The target is a BON domain-containing protein from an unclassified Rhizobium.

Target sequence: MFVNDIIPIGDDALSVAVRNRLQLELGLSHEAVRATVASGVVTLKGRLGSSGTREAAGATVASVRGVRRVVNDISTARTLGRFF

Starting nanobody, numbered sequentially rather than by an antibody scheme: QVQLVESGGGLVQAGGSLRLSCAVSGRTSSTGTMGWFRQAPGKEREFVAGILWSSGLTYVADSAKGRFTISRDNAKNSVYLQMDSLKPEDTALYYCAAAEKEIYGSDIPAEDFDYWGQGTQVTVSS

The predicted pose of the binder on its target:
């Protein structure tokens, strides 16, 4: 085995792992939730219909090995629309 | 505007307990993160504990794990830090802090927090 046999998990590999976890465990497509990774920090953006799903997304991503922290910026705000 | 007022600091003997309180006013959202930080003389502020306001999910820094517990009371708009098994190295100025975003993790940098209290002194004597 060679001197360079330990490769830390990079942001690209972590991004794939995070994306797979969101899709497979929660059914969330990249159109619903975007995840960006920088130095092990994952930022989640998007719009979801419930706070429960937003919290599940944050907690699920926070459990991925190699994630240092998650900033959950997913919106659940609903436009109430005008009523007549 | 968000305002944070800490209380409950004081002098306590090693091995003792203390409960800090943070009264929160001016908050307009049911989401976000509350945290406690501490700063000893000559040191940088360090994360102690955090709580997600809506879900109640908590995180505690490794140095305080098993000894400190963060909690909240939504009806009183207050956040608490229960500190047990106190050590002299816990001596610091303790700050309550608030972030508008939900932040998950047990080591959150101070710059992720938007609003800060003035701090309450905790002194642990041997």

All structures and outcomes here are computed, not measured, with each edit's effect inferred from a predicted complex.

## Design 1: G105D

In our computational screen, G105D is predicted to weaken binding greatly relative to the starting nanobody, the first incumbent. The binder's G105, in CDR3, only grazes target R69. An aspartate might seem a natural partner for that arginine, yet the model can no longer place the binder with confidence. The loop may need glycine's small size or backbone freedom here.

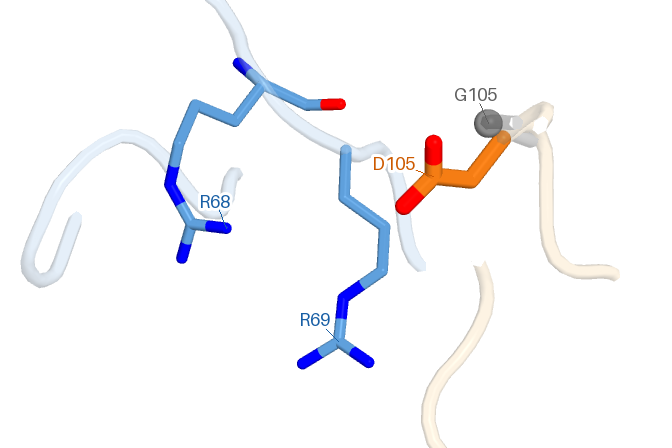
G105D near target R68 and R69, with the old side chain in gray, the new one in orange and target residues in blue. In every panel, a dashed line is a polar contact in that particular model; the text goes by what most predictions agree on, which may be fewer bonds.

## Design 2: T31I and L52N

Per the model, T31I with L52N probably impairs recognition of the target severely. In the incumbent, T31 in CDR1 lightly touches target R54, and L52 in CDR2 has no consistent contact with the target. The edited binder has no reliable placement. Such sparse contacts do not explain the loss, and neither edit can be singled out.

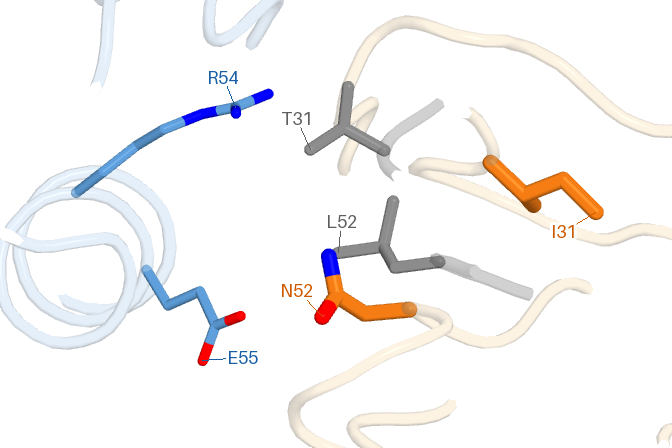
T31I and L52N, with target R54 and E55.

## Design 3: E102P

The E102P variant looks like a better binder than the incumbent in the prediction, and it becomes the new incumbent. The binder's E102, in CDR3, forms a salt bridge with target R54 but also lies close to the like-charged target E55. Proline gives up the salt bridge, rests against target R54 and N72, and keeps the backbone-to-backbone hydrogen bond with N72. Relief from the repulsion plausibly outweighs the lost ion pair, so a salt bridge is best judged together with the charges around it.

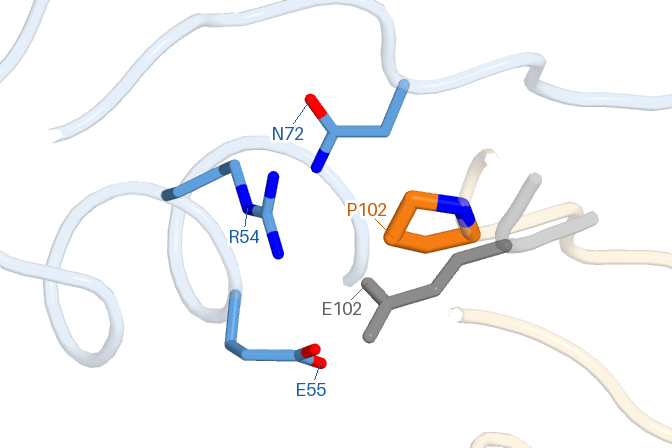
E102P beside target R54, E55 and N72.

## Design 4: K101L and P102G

Predicted binding after K101L and P102G is better than that of the incumbent, and both edits are carried forward. In CDR3, K101 lies against target V71 and D73 and forms a salt bridge with the latter. Leucine still touches both without the charge, and its nonpolar side chain may suit the valine. Glycine at 102 sheds proline's contacts with target R54 and N72 but retains the backbone bond to N72. The binder's I103 and I108 also lose contact with target R69.

The gain cannot be assigned to either edit alone. It does suggest that neither the D73 salt bridge nor a side chain at 102 is essential.

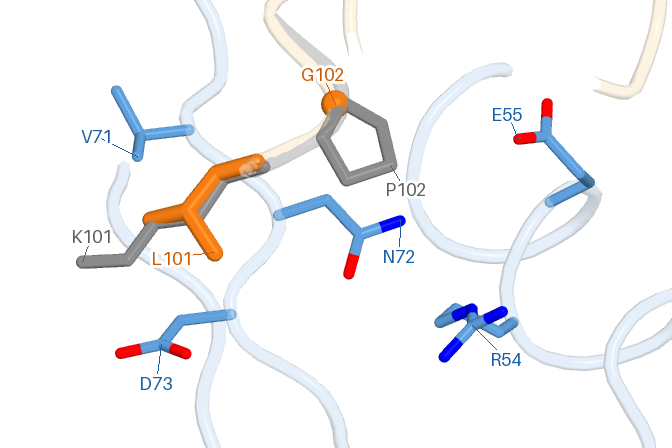
K101L and P102G, with target R54, E55, V71, N72 and D73.

## Design 5: S55R and D107W

Our screen predicts that S55R with D107W weakens binding sharply. The binder's S55, in CDR2, sits against target E55 and hydrogen-bonds to it, while D107 in CDR3 just brushes target R69. Arginine could in principle pair with the glutamate, but no trustworthy complex emerges. Both replacements add considerable bulk, and either or both could be responsible.

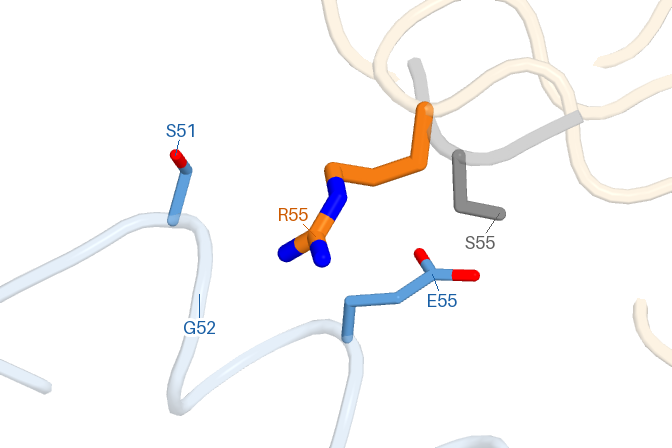
S55R near target S51, G52 and E55.

## Design 6: L57Y

According to the model, L57Y probably does serious harm to recognition of the target. The binder's L57, in CDR2, makes only glancing contact with A59 in the target's helix, whereas tyrosine settles against it. The fuller contact does not account for the poorer result. One possibility is that a rigid aromatic ring fits the edge of this interface less well than leucine.

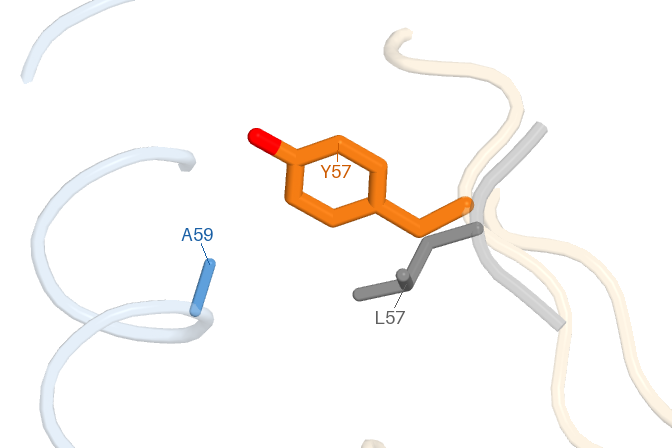
L57Y next to target A59.

## Design 7: G102S and I103R

The variant with G102S and I103R looks like a far worse binder than the incumbent in the model. G102 supplies the backbone bond to target N72, and its CDR3 neighbor I103 skims target R69 and V70. After the edits, the binder's position is uncertain. An arginine near R69 could be repelled, or serine could disturb the loop, but this design does not separate the two.

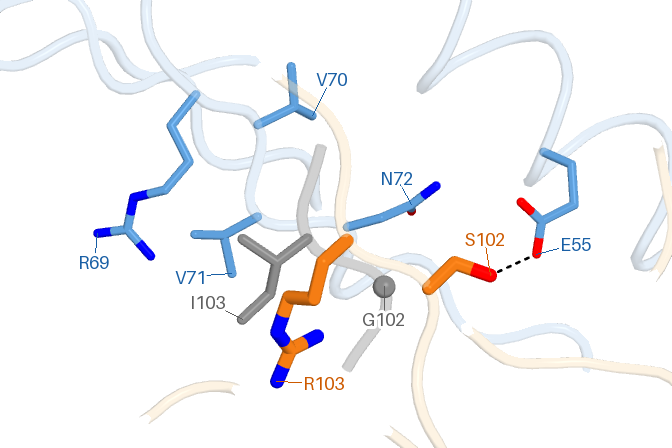
G102S and I103R, with target E55, R69, V70, V71 and N72.

## Design 8: Y104L

Computed binding after Y104L is much worse than that of the incumbent. Y104, in CDR3, spans the target's helix and strand, lying against G58, A59 and A62 on one side and V70 and N72 on the other. It also hydrogen-bonds to target E55 and N72, and its backbone pairs with that of V70.

With leucine, the model finds no convincing arrangement of the complex. The small helix residues seem to leave room for a broad ring, and leucine offers neither that shape nor a hydroxyl.

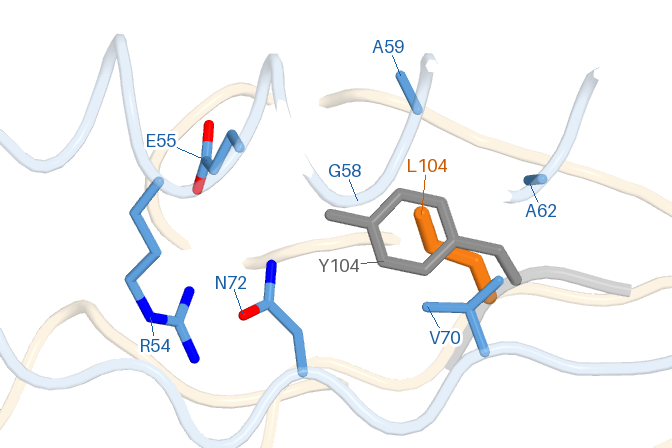
Y104L among target R54, E55, G58, A59, A62, V70 and N72.

## Design 9: S54G and L101F

In the screen, S54G with L101F is predicted to weaken binding substantially. The binder's S54, in CDR2, hydrogen-bonds to target E55, and glycine leaves this position without a lasting contact. Phenylalanine at 101 touches target V71 and D73, just as leucine does. The missing hydrogen bond is the more visible explanation, although a poor fit of the larger ring cannot be excluded.

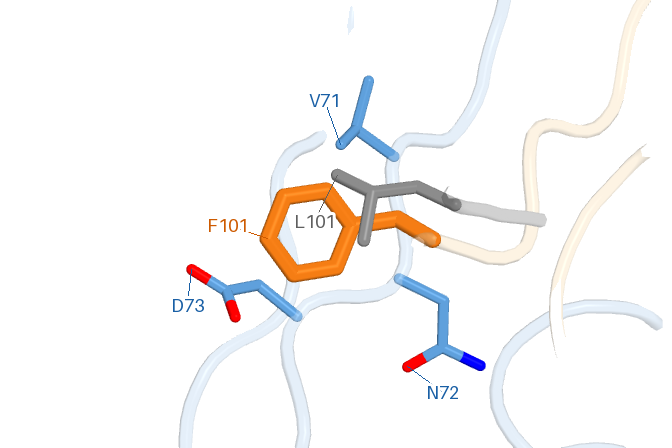
L101F beside target V71, N72 and D73.

## Design 10: S55L and G102I

Per the model, S55L with G102I probably impairs recognition badly. Leucine at binder position 55 still touches target E55 but cannot make serine's hydrogen bond. Isoleucine at 102 keeps the backbone bond to target N72 and adds contact with R54.

Other binder residues adjust as well. Y104 trades its hydrogen bond with the E55 side chain for one with the E55 backbone, I103 meets target R69, and D107 gains a backbone hydrogen bond to R69. These additions apparently fail to make up for the disturbance around E55, though the edits' separate effects are unknown.

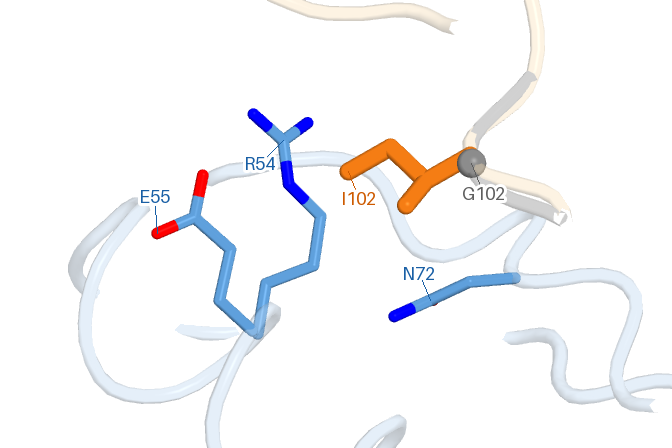
G102I with target R54, E55 and N72.

## Design 11: S55D and P109H

The variant with S55D and P109H is modelled as a much worse binder than the incumbent. Aspartate at binder position 55 loses hold of target E55, as might be expected of like charges. In CDR3, histidine at 109 lies against target R69, as proline does.

Elsewhere, the binder's D107 gains a salt bridge with target R68 and I103 reaches target V71, while Y104 slips off target A62. The losses along the helix may matter more than the new contacts, but both edits could contribute.

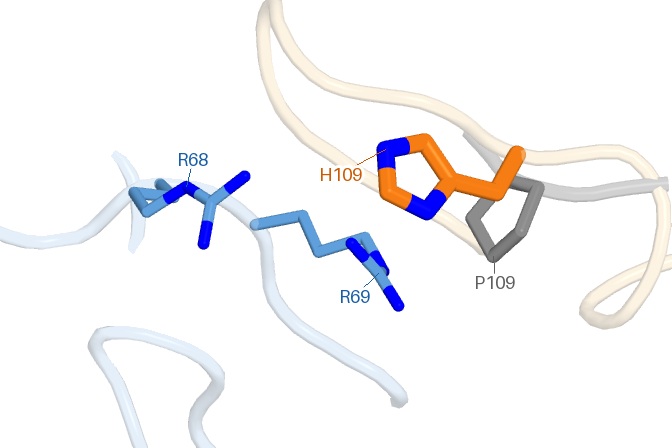
P109H near target R68 and R69.

## Design 12: D107I

Binding after D107I is predicted to be worse than that of the incumbent. Aspartate and isoleucine at this CDR3 position both make only faint contact with target R69, so the contacts offer no explanation. Aspartate may help shape the loop or provide a loose attraction to the target's arginines. Either role would be lost with isoleucine, as with the tryptophan in design 5.

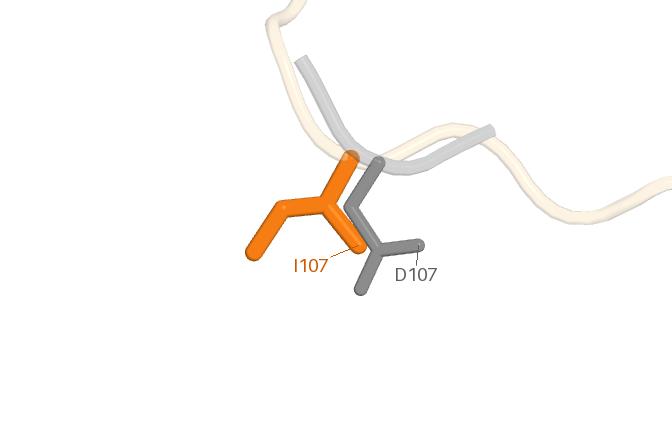
D107I, with no target residue close enough to be drawn.

## Design 13: D112N

Our computational screen predicts that D112N leaves binding about unchanged, and the incumbent stays. The binder's D112, in CDR3, forms a salt bridge with target R69, which the neutral asparagine merely grazes. Meanwhile, I103 and the D107 backbone engage R69, Y104 comes to rest against target E55, and L101 loses contact with target V71. Either the salt bridge contributes little or these rearrangements compensate for it.

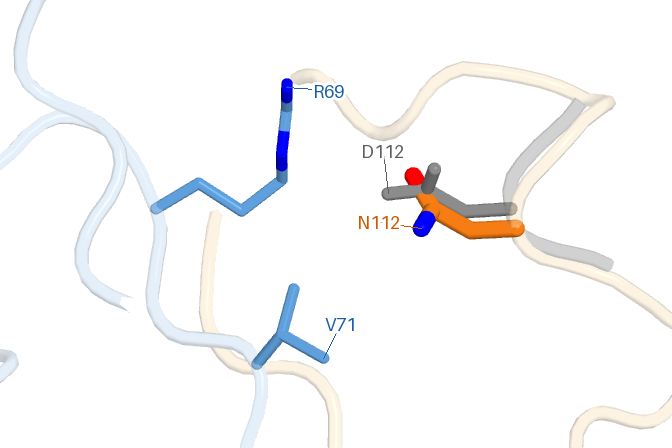
D112N with target R69 and V71.

## Design 14: L57F

Going by the model, L57F probably impairs recognition of the target a great deal. The light touch of the binder's L57 on target A59 gives way to no persistent contact at all. Tyrosine fares similarly in design 6 despite reaching A59, so neither that contact nor the hydroxyl seems decisive. The aromatic ring is the common feature, and it may disturb how CDR2 sits.

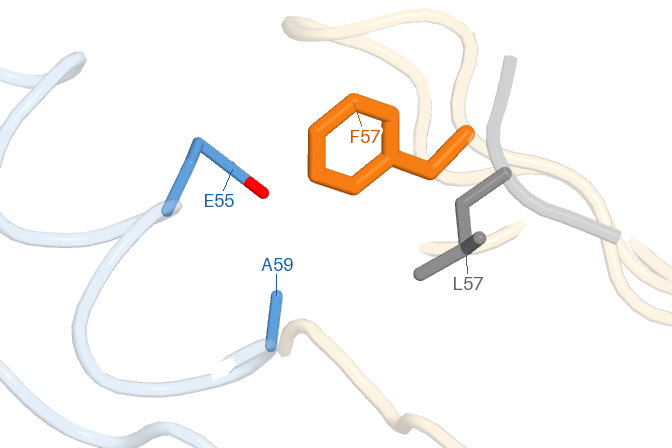
L57F near target E55 and A59.

## Design 15: D112E

In the prediction, the D112E variant looks like neither a better nor a worse binder than the incumbent, and the edit is not kept. The longer glutamate preserves the salt bridge with target R69. Together with D112N, this suggests that binder position 112 tolerates modest changes in both reach and charge.

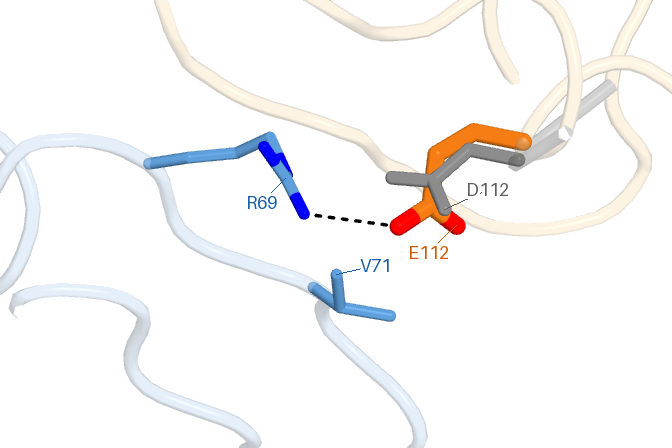
D112E with target R69 and V71.

## Design 16: Y104D

Modelled binding after Y104D is far worse than that of the incumbent. Aspartate keeps the backbone bond to target V70 and still touches G58 and V70. It loses tyrosine's contacts with target A59, A62 and N72, along with the hydrogen bonds to E55 and N72. The binder's S55 also loses its bond to E55.

Backbone pairing alone appears insufficient. Like leucine, aspartate probably cannot fill the space between helix and strand, and it also brings a negative charge to a largely nonpolar patch near E55.

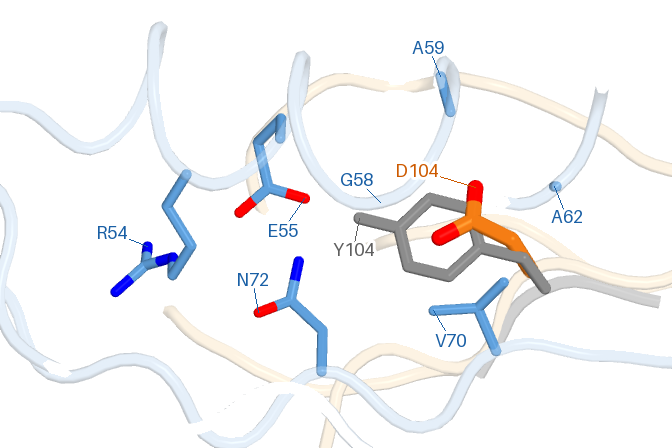
Y104D among target R54, E55, G58, A59, A62, V70 and N72.

## Design 17: S55K

In our screen, S55K is predicted to weaken binding. Lysine at this CDR2 position touches target E55 but loses serine's hydrogen bond and forms no salt bridge in its place. Because the edit comes alone, it is direct evidence that serine is useful here. A short, well-placed hydroxyl seems to suit E55 better than a long side chain of opposite charge.

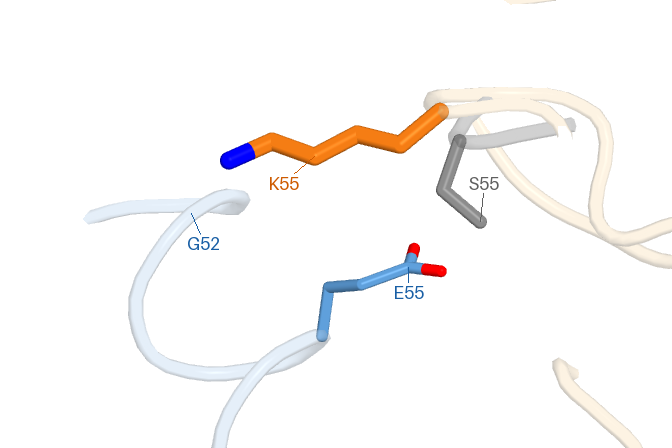
S55K beside target G52 and E55.

## Design 18: S55I and L101P

Per the model, S55I with L101P probably impairs recognition severely. Neither new residue stays in contact with the target, so the binder loses both the S55 hydrogen bond to E55 and the L101 contacts with V71 and D73. Isoleucine has no hydroxyl to offer, and proline may bend CDR3 just before its backbone meets target N72. How the loss divides between the edits is unknown.

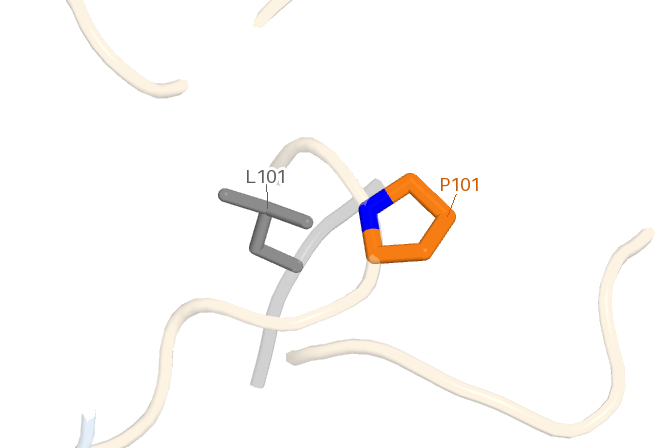
L101P, shown with the old binder laid onto the new pose and no target residue close enough to be drawn.

## What the predictions favor

The best design overall is design 4, which differs from the starting nanobody by K101L and E102G, the latter reached by way of proline. It is predicted to bind far better than the start, although confidence in its modelled interface is only moderate.

Final sequence: QVQLVESGGGLVQAGGSLRLSCAVSGRTSSTGTMGWFRQAPGKEREFVAGILWSSGLTYVADSAKGRFTISRDNAKNSVYLQMDSLKPEDTALYYCAAAELGIYGSDIPAEDFDYWGQGTQVTVSS

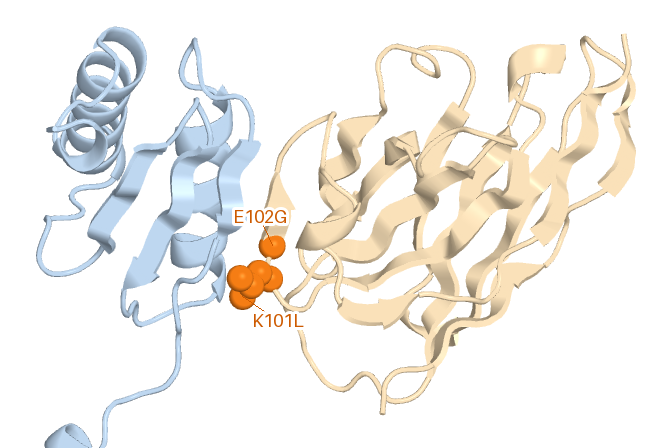
The whole final complex, with the target in pale blue, the binder in pale orange and the side chains that differ from the start as orange spheres.

The predictions favor a binder whose CDR3 backbone pairs with the target's strand at V70 and N72, through binder positions 104 and 102. Tyrosine at 104 is the apparent anchor, covering target G58, A59 and A62 while hydrogen-bonding to E55 and N72. At 102 they favor glycine or proline over a glutamate close to target E55. The best design combines that glycine with leucine at 101, against target V71 and D73.

On the helix side, the predictions favor small hydroxyl-bearing residues facing target E55, namely the serines at binder positions 54 and 55, with firmer evidence for 55. The binder's T31 rests against target R54, and P109 and D112 meet target R69, although asparagine or glutamate does about as well at 112.

The changes to avoid, on these predictions, are leucine or aspartate in place of Y104, aromatic rings at 57, aspartate in place of G105, large hydrophobic residues at 107, and charged or bulky replacements for S55. Extra contacts and salt bridges are no guarantee of improvement, and the favored design keeps its backbone pairing, its tyrosine and its short hydrogen bonds to target E55 together.